# Tuning a nanobody against an ACT domain

The target, an ACT domain-containing protein from the TACK group: MAAIPKLIDILRKFGTLESLIISDAVTADGERINCVEVKMRMKEGVRIEDLLVLLKMNGFNVESFSKRGLKVKIVVTD

The starting binder, a 113-residue nanobody: EVQLVESGGGVVQPGGSLRLSCVASRIGYYIAIMAWYRQTPGNQRDWLATIDRFGSTTYADSVKGRFTVSRDNAKNTVYLQMNSLRPEDTALYYCRDRLGRYWGQGTLVTVSS

This is the structural model for those sequences.
């Protein structure tokens, strides 16, 4: 994913990155695509929905996410 | 690995309607981009429709105008409303996120007189 620096800048506005793993994935249609698995701790008081909106506005697709308290895992493609 | 679980299939007459549901099997997992597929015996799975978390949708030409995908983020559920059903819509229906690794069991829709 060529836009990793931009992704990191956005994510850091919402919390602390714990890991970022870049990989290839294959879609249900057989297309190879780069994806990024992000684990992070959200700042207290911020909403994950605002992060999702900002990611979409900047050309990133959130494929899925999970959360437990402030801990979030997000799978992103561009 | 999280599975998406389909439900709501059944037997209906031609011209009838059904609403299918898709939910994640794991608490704390949230569907962001999800697609509906169907499969008949001996054929590949066909893509039908896609919806993102913000409600933006796309449809295959074969179902446009008859099928509507929608979502309820509060219930973490995605729906497929199927109207004006035809015998050729008889299939096993699946939901799947784009990058999921596994197909579920699906939900069977049978359209017969």
């Amino acid at each position: 994913m060529a836009a990793i620096p931009k992704l990191i800048d956005i994510l850091r506005k919402f919390g602390t990155l714990e890991s970022l793993i870049i990989s290839d994935a294959v879609t249900a249609d057989g297309e190879r695509i780069n994806c990024v698995e992000v684990k992070m701790r959200m700042k207290e008081g911020v909403r994950i929905e605002d992060l999702l909106v900002l990611l979409k506005m900047n050309g990133f697709n959130v494929e899925s996410f999970s959360k437990r308290g402030l801990k979030v895992k997000i799978v992103v493609t561009d | 690995e999280v599975q998406l679980v389909e439900s709501g299939g059944g037997v209906v007459q031609p011209g009838g309607s059904l609403r299918l549901s898709c939910v994640a099997s794991r608490i704390g997992y949230y569907i962001a981009i999800m697609a509906w597929y169907r499969q008949t015996p001996g054929n590949q799975r066909d893509w039908l429709a896609t919806i993102d978390r913000f409600g933006s949708t796309t449809y295959a030409d074969s179902v446009k105008g008859r099928f509507t995908v929608s979502r309820d983020n509060a219930k973490n559920t995605v729906y497929l409303q199927m109207n004006s059903l035809r015998p050729e819509d008889t299939a096993l229906y699946y939901c799947r996120d784009r990058l999921g690794r596994y197909w579920g069991q699906g939900t069977l829709v049978t359209v017969s007189s």

The site centres on a target strand running from N61 to K67. A neighbouring helix offers E49, L52, V53 and K56, and another patch includes A25, T27, A28, I33 and C35. The starting nanobody pairs its CDR1 loop with the strand through backbone hydrogen bonds, sets CDR2 against the helix and reaches the other patch with CDR3.

Numbering runs sequentially along each chain, with no antibody scheme. Every structure and outcome here is a computed prediction, not a laboratory measurement.

## 1. Y30M/A32Y

Q: Does Y30M/A32Y compromise predicted binding relative to the starting design?

A: Yes, severely. Originally, binder Y30 lies against target F65 and shares a backbone hydrogen bond with it, while binder A32 touches target V62 and E63. The variant cannot be placed reliably. Losing a ring at 30 or crowding position 32 could each be responsible. The start remains the working design.

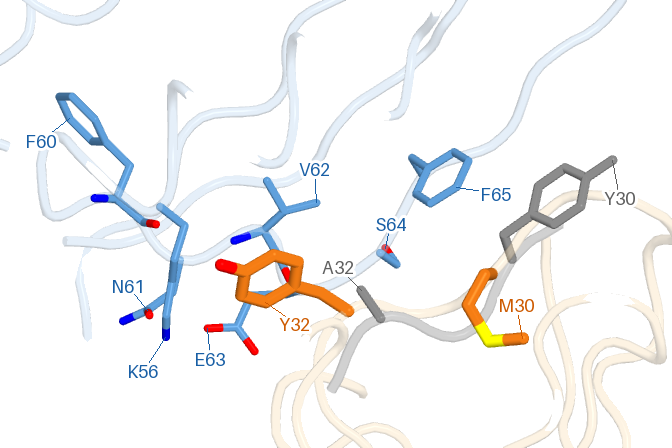
Y30M/A32Y is laid onto the earlier pose near target V62, E63 and F65, with old side chains gray, new ones orange and target residues blue. The close-ups each come from a single predicted structure, whose polar contacts are dashed; only those that persist from model to model count as bonds in the text.

## 2. R53Y

Q: Does R53Y weaken or strengthen modelled binding?

A: It strengthens it. Binder R53 rests on target F65, whereas tyrosine touches both F65 and L52. An aromatic ring probably suits this hydrophobic surface between strand and helix better than a flexible, charged chain. Binder Y29 also picks up target S66, although CDR3 loses contact with target T27 and C35. R53Y joins the working design.

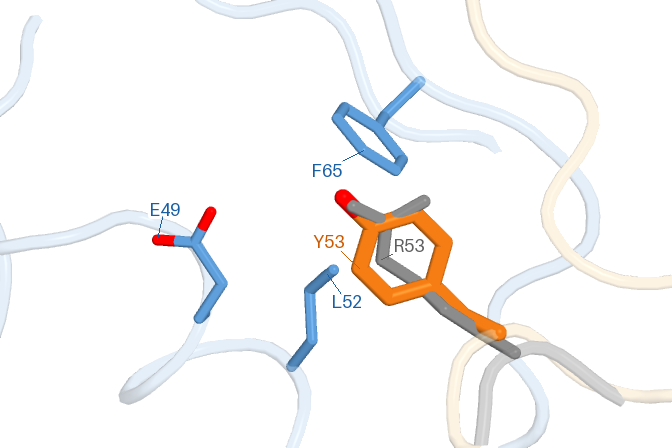
R53Y is shown with target E49, L52 and F65.

## 3. I33V/L99M

Q: Would I33V/L99M hurt the binder's predicted grip?

A: Yes, it would weaken it. Valine at binder position 33 keeps the backbone hydrogen bond to target E63 but gives up isoleucine's packing against target N61 and V62. Methionine at 99 keeps target E63 and adds target I33 and C35, and binder R98 gains a salt bridge to target E31. The additions apparently fail to cover the losses, though neither substitution can be blamed individually. Both are dropped.

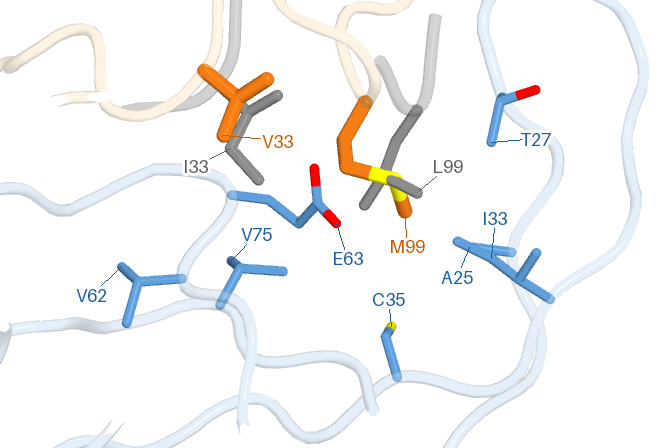
I33V/L99M appears beside target I33, C35, V62 and E63.

## 4. I31Y/A32H

Q: Is I31Y/A32H a gain or a loss for computed binding?

A: Seemingly a loss. Binder I31 only grazes the strand, while tyrosine lies against target V62, S64 and F65 and makes a backbone hydrogen bond to F65. Histidine at 32, however, trades alanine's contact with target V62 and backbone bond to E63 for a contact with S64. Binder Y29 also leaves target S64. The larger pair may disturb how the loop lines up, and it is set aside.

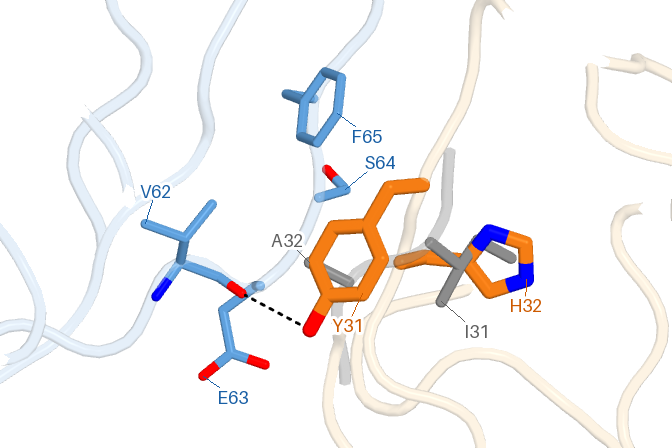
I31Y/A32H is drawn along target V62, E63, S64 and F65.

## 5. A32L/I33F

Q: Is A32L/I33F expected to compromise binding relative to the working design?

A: Yes, badly. Binder A32 and I33 both touch target V62 and form backbone hydrogen bonds with target E63. With both enlarged, no dependable bound arrangement emerges. Paired backbones must sit close together, so extra bulk is a plausible cause. Neither substitution is kept.

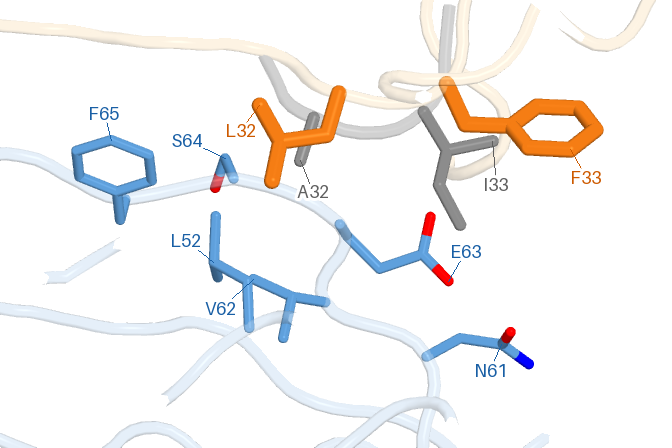
A32L/I33F is shown near target L52, N61, V62 and E63.

## 6. R98W

Q: Does R98W weaken or strengthen predicted binding?

A: It weakens it greatly. Binder R98 makes a salt bridge with target E63 and a hydrogen bond to target T77. With tryptophan, the binder's placement becomes uncertain. A neutral ring cannot replace the charge pairing, which suggests that this polar anchor matters. Arginine stays.

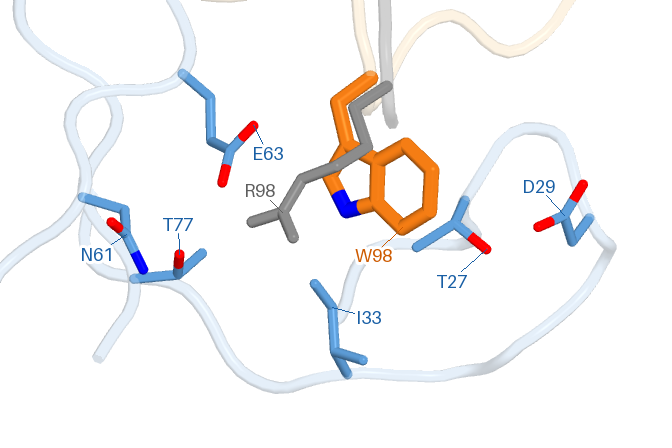
R98W appears with target T27, E63 and T77.

## 7. G28N

Q: Would G28N hurt the modelled grip on the target?

A: No, it should hold about steady. Both glycine and asparagine make a backbone hydrogen bond with target K67, an interaction that needs no particular side chain. Binder Y29 loses its contact with target S66 at little apparent cost. With no clear gain, the working design keeps G28.

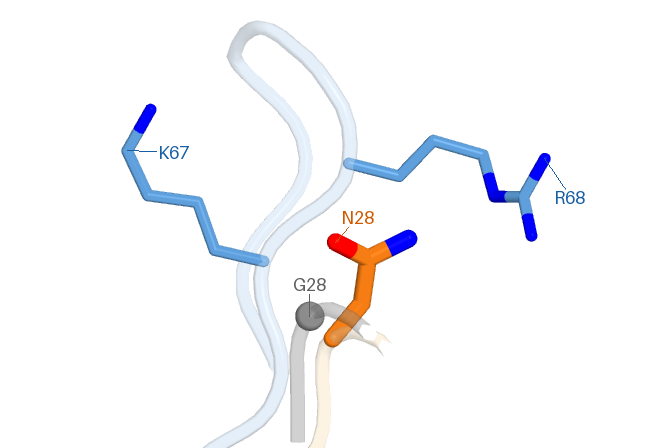
G28N is drawn beside target K67 and R68.

## 8. I33L

Q: Is I33L in the binder a gain or a loss for predicted binding?

A: Seemingly a gain. Leucine preserves the backbone bond to target E63 and moves its packing from target N61 and V62 onto E63. Binder Y30, A32 and R98 gain contacts with target K67, S64 and T27, respectively, while binder Y29 and A32 lose hydrogen bonds. Moving the side chain's branch away from the backbone may let the loop settle better, but these mixed changes give no firm explanation. I33L is carried forward.

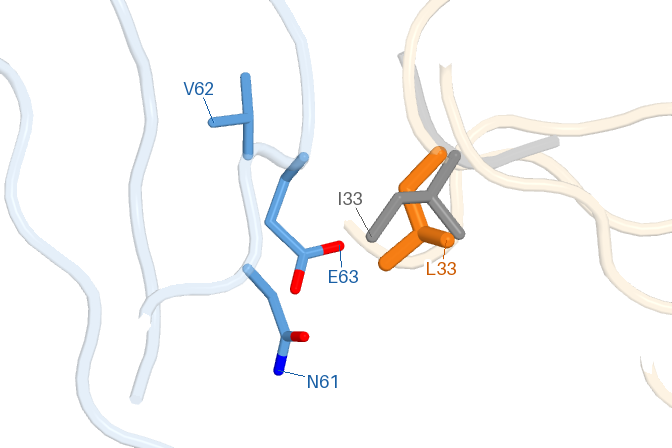
Binder I33L is shown with target N61, V62 and E63.

## 9. G28N/L99K

Q: Does G28N/L99K compromise computed binding?

A: Yes, heavily. Binder N28 retains the backbone bond to target K67. Binder L99 sits against target A25, T27, C35 and E63, while lysine touches C35 and V75 and forms a salt bridge with target E37. Since G28N alone makes little difference in variant 7, lysine is the likelier culprit. A salt bridge may not repay the cost of putting charge into a largely nonpolar patch. The pair is dropped.

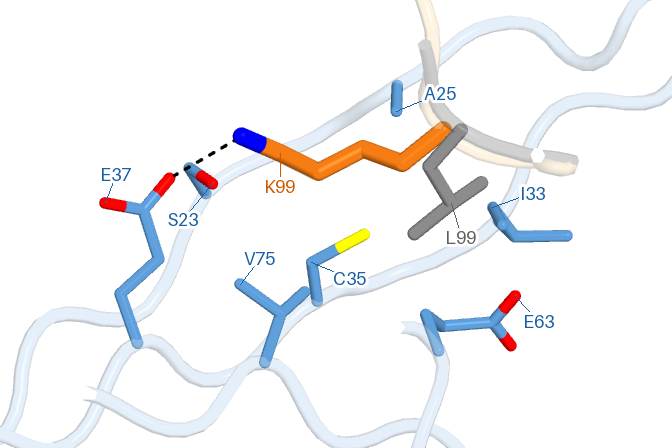
L99K appears among target A25, C35, E37 and V75.

## 10. Y29F/A32P

Q: Is Y29F/A32P predicted to weaken or strengthen binding?

A: To strengthen it. Binder F29 leans on target S64 just as tyrosine does. Proline keeps alanine's contacts with target V62 and S64 and adds F65. Binder F54 reaches target E49, although binder L33 lets go of target E63 and binder Y30 of target K67. Proline's compact ring may fill space while stiffening the loop, but its effect cannot be separated from that of Y29F. Both enter the working design.

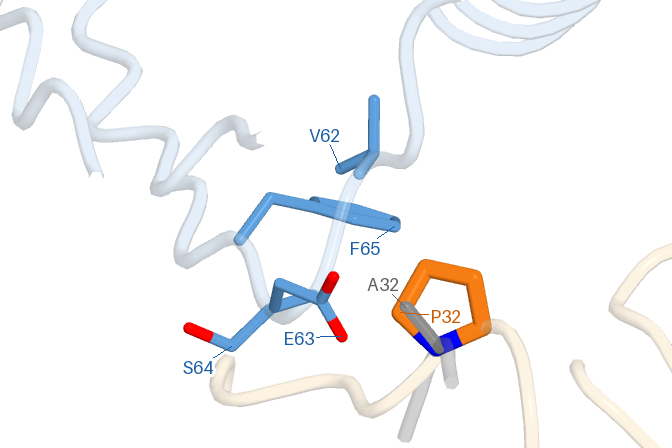
A32P is drawn with target V62, E63, S64 and F65.

## 11. G28N

Q: Would G28N hurt the predicted grip of this updated working design?

A: No, it should again stay level. The backbone hydrogen bond with target K67 persists, and asparagine adds no new contact. Even with its neighbours changed, position 28 seems to accept either residue. Glycine stays.

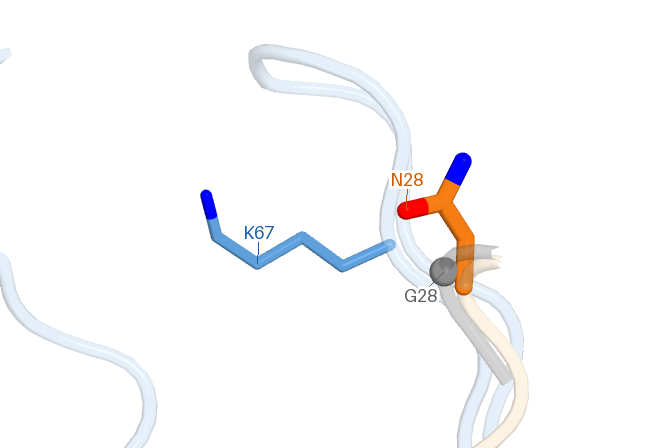
G28N is shown next to target K67.

## 12. P32L

Q: Is P32L a gain or a loss for modelled binding?

A: Seemingly a large loss. Leucine retains proline's contacts with target V62, S64 and F65, adds L52 and E63, and forms a backbone hydrogen bond with E63. Binder F54 loses target E49, but the contacts hardly explain such a drop. Together with the earlier tyrosine, histidine and leucine variants, the result suggests that position 32 needs a compact residue. Proline is retained.

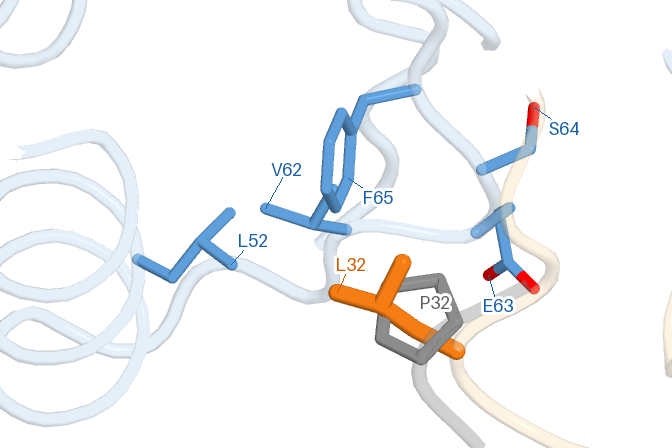
P32L appears with target L52, V62, E63, S64 and F65.

## 13. Y53M

Q: Does Y53M compromise predicted binding relative to the working design?

A: Yes, it does. Binder Y53 now spans target E49, L52 and F65, and methionine holds only L52. The salt bridge from binder D52 to target K56 disappears too, as does the contact between binder F54 and target E49. The broad ring probably helps seat the rest of CDR2, and it stays.

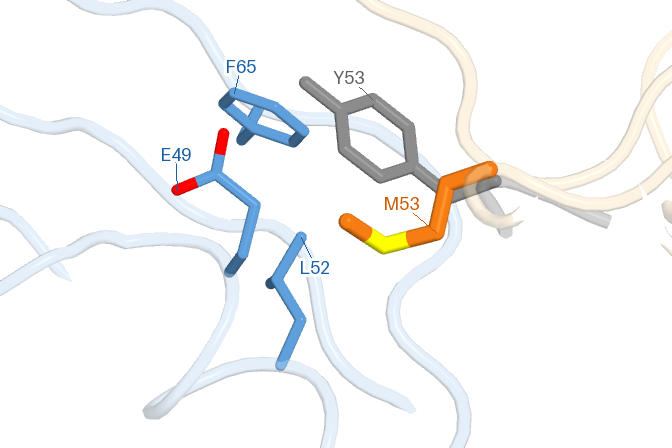
Y53M is drawn beside target E49, L52 and F65.

## 14. Y53M/R96D

Q: Does Y53M/R96D weaken or strengthen computed binding?

A: It weakens it sharply. The variant replaces both the tyrosine spanning helix and strand and binder R96, which only brushes target A28, and it yields no trustworthy pose. Because Y53M alone costs less, R96D appears to add harm. Reversing the charge might disturb CDR3 or repel acidic target residues, though the contacts cannot tell us. Neither is kept.

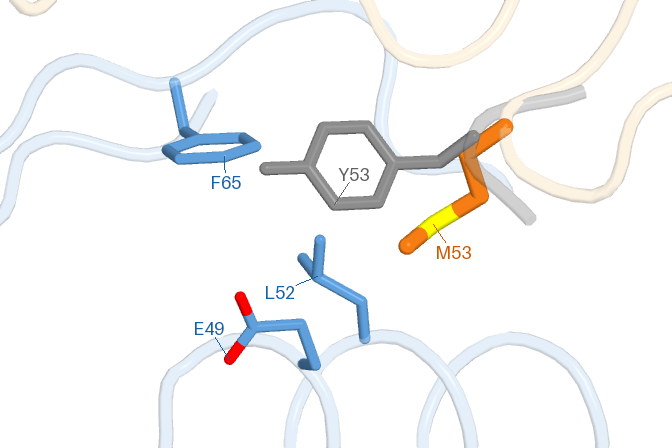
Y53M from this paired variant is shown with target E49, L52 and F65.

## 15. Y53L

Q: Would Y53L hurt the binder's expected grip?

A: Yes, greatly. Where tyrosine covers target E49, L52 and F65, leucine merely skims L52. Binder F54 also loses target L52, and binder P32 loses target S64. With methionine and leucine both falling short, hydrophobicity alone seems insufficient, and the ring's reach and flat face probably matter. Y53 remains.

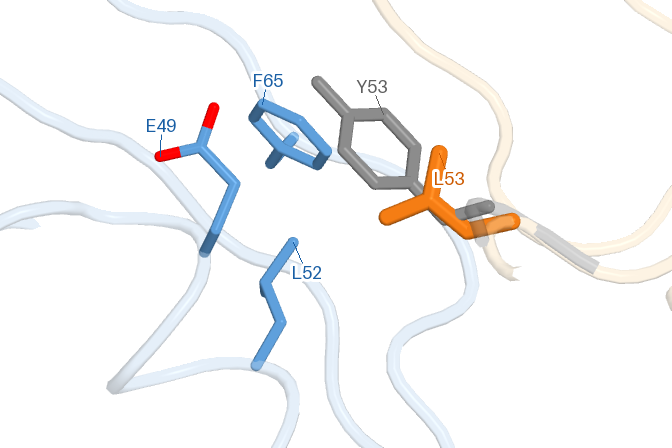
Y53L appears near target E49, L52 and F65.

## 16. S56D

Q: Is S56D a gain or a loss for predicted binding?

A: Seemingly neither; it is a wash. Binder S56 has no consistent contact with the target, and aspartate makes only a glancing one with target K56. Opposite charges that meet so loosely probably gain little over staying in water. The working design keeps serine.

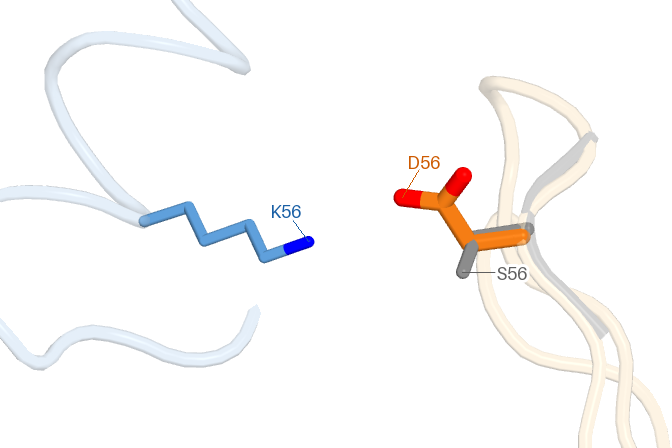
Binder S56D is drawn with target K56.

## What this target wants

The best design carries Y29F/A32P/I33L/R53Y. It has a confidently modelled interface and is predicted to bind far better than the start.

Its sequence: EVQLVESGGGVVQPGGSLRLSCVASRIGFYIPLMAWYRQTPGNQRDWLATIDYFGSTTYADSVKGRFTVSRDNAKNTVYLQMNSLRPEDTALYYCRDRLGRYWGQGTLVTVSS

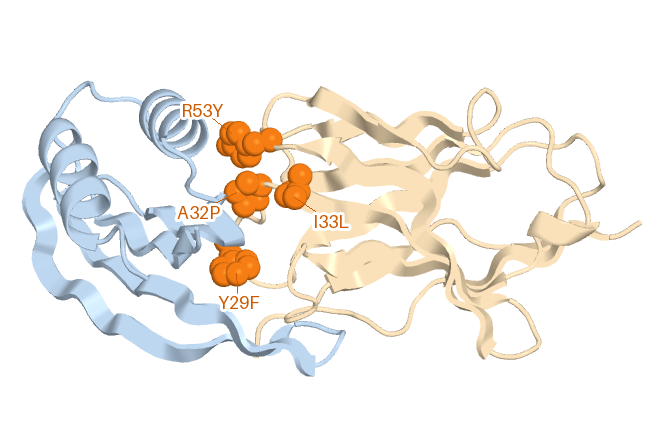
The final complex shows the target in pale blue and the binder in pale orange, with side chains that differ from the start as orange spheres.

Along the target strand, the predictions favor a close-fitting CDR1. Binder G28 and Y30 supply backbone hydrogen bonds to target K67 and F65, and position 28 also tolerates asparagine. Position 32 does best when compact, as alanine or as proline alongside F29. Leucine is preferred at binder position 33, although it has no steady target contact in the final complex.

At the helix, they favor aromatic rings. Binder Y53 bridges target E49, L52 and F65, and binder F54 covers target E49, L52 and V53. Next to them, binder D52 pairs with target K56. Neither D52 nor F54 is varied, so their roles rest on contacts alone.

In CDR3, they favor a positive arginine at 98 for target E63 and T77, and a nonpolar leucine at 99 against target T27, I33 and E63.

The predictions argue against bulk at binder position 32, an aliphatic chain at 53 and tryptophan at 98, and less directly against aspartate at 96 and lysine at 99. Extra contacts alone are a poor guide: the favored binder combines a snug CDR1, aromatic cover on the helix and a charged anchor on target E63.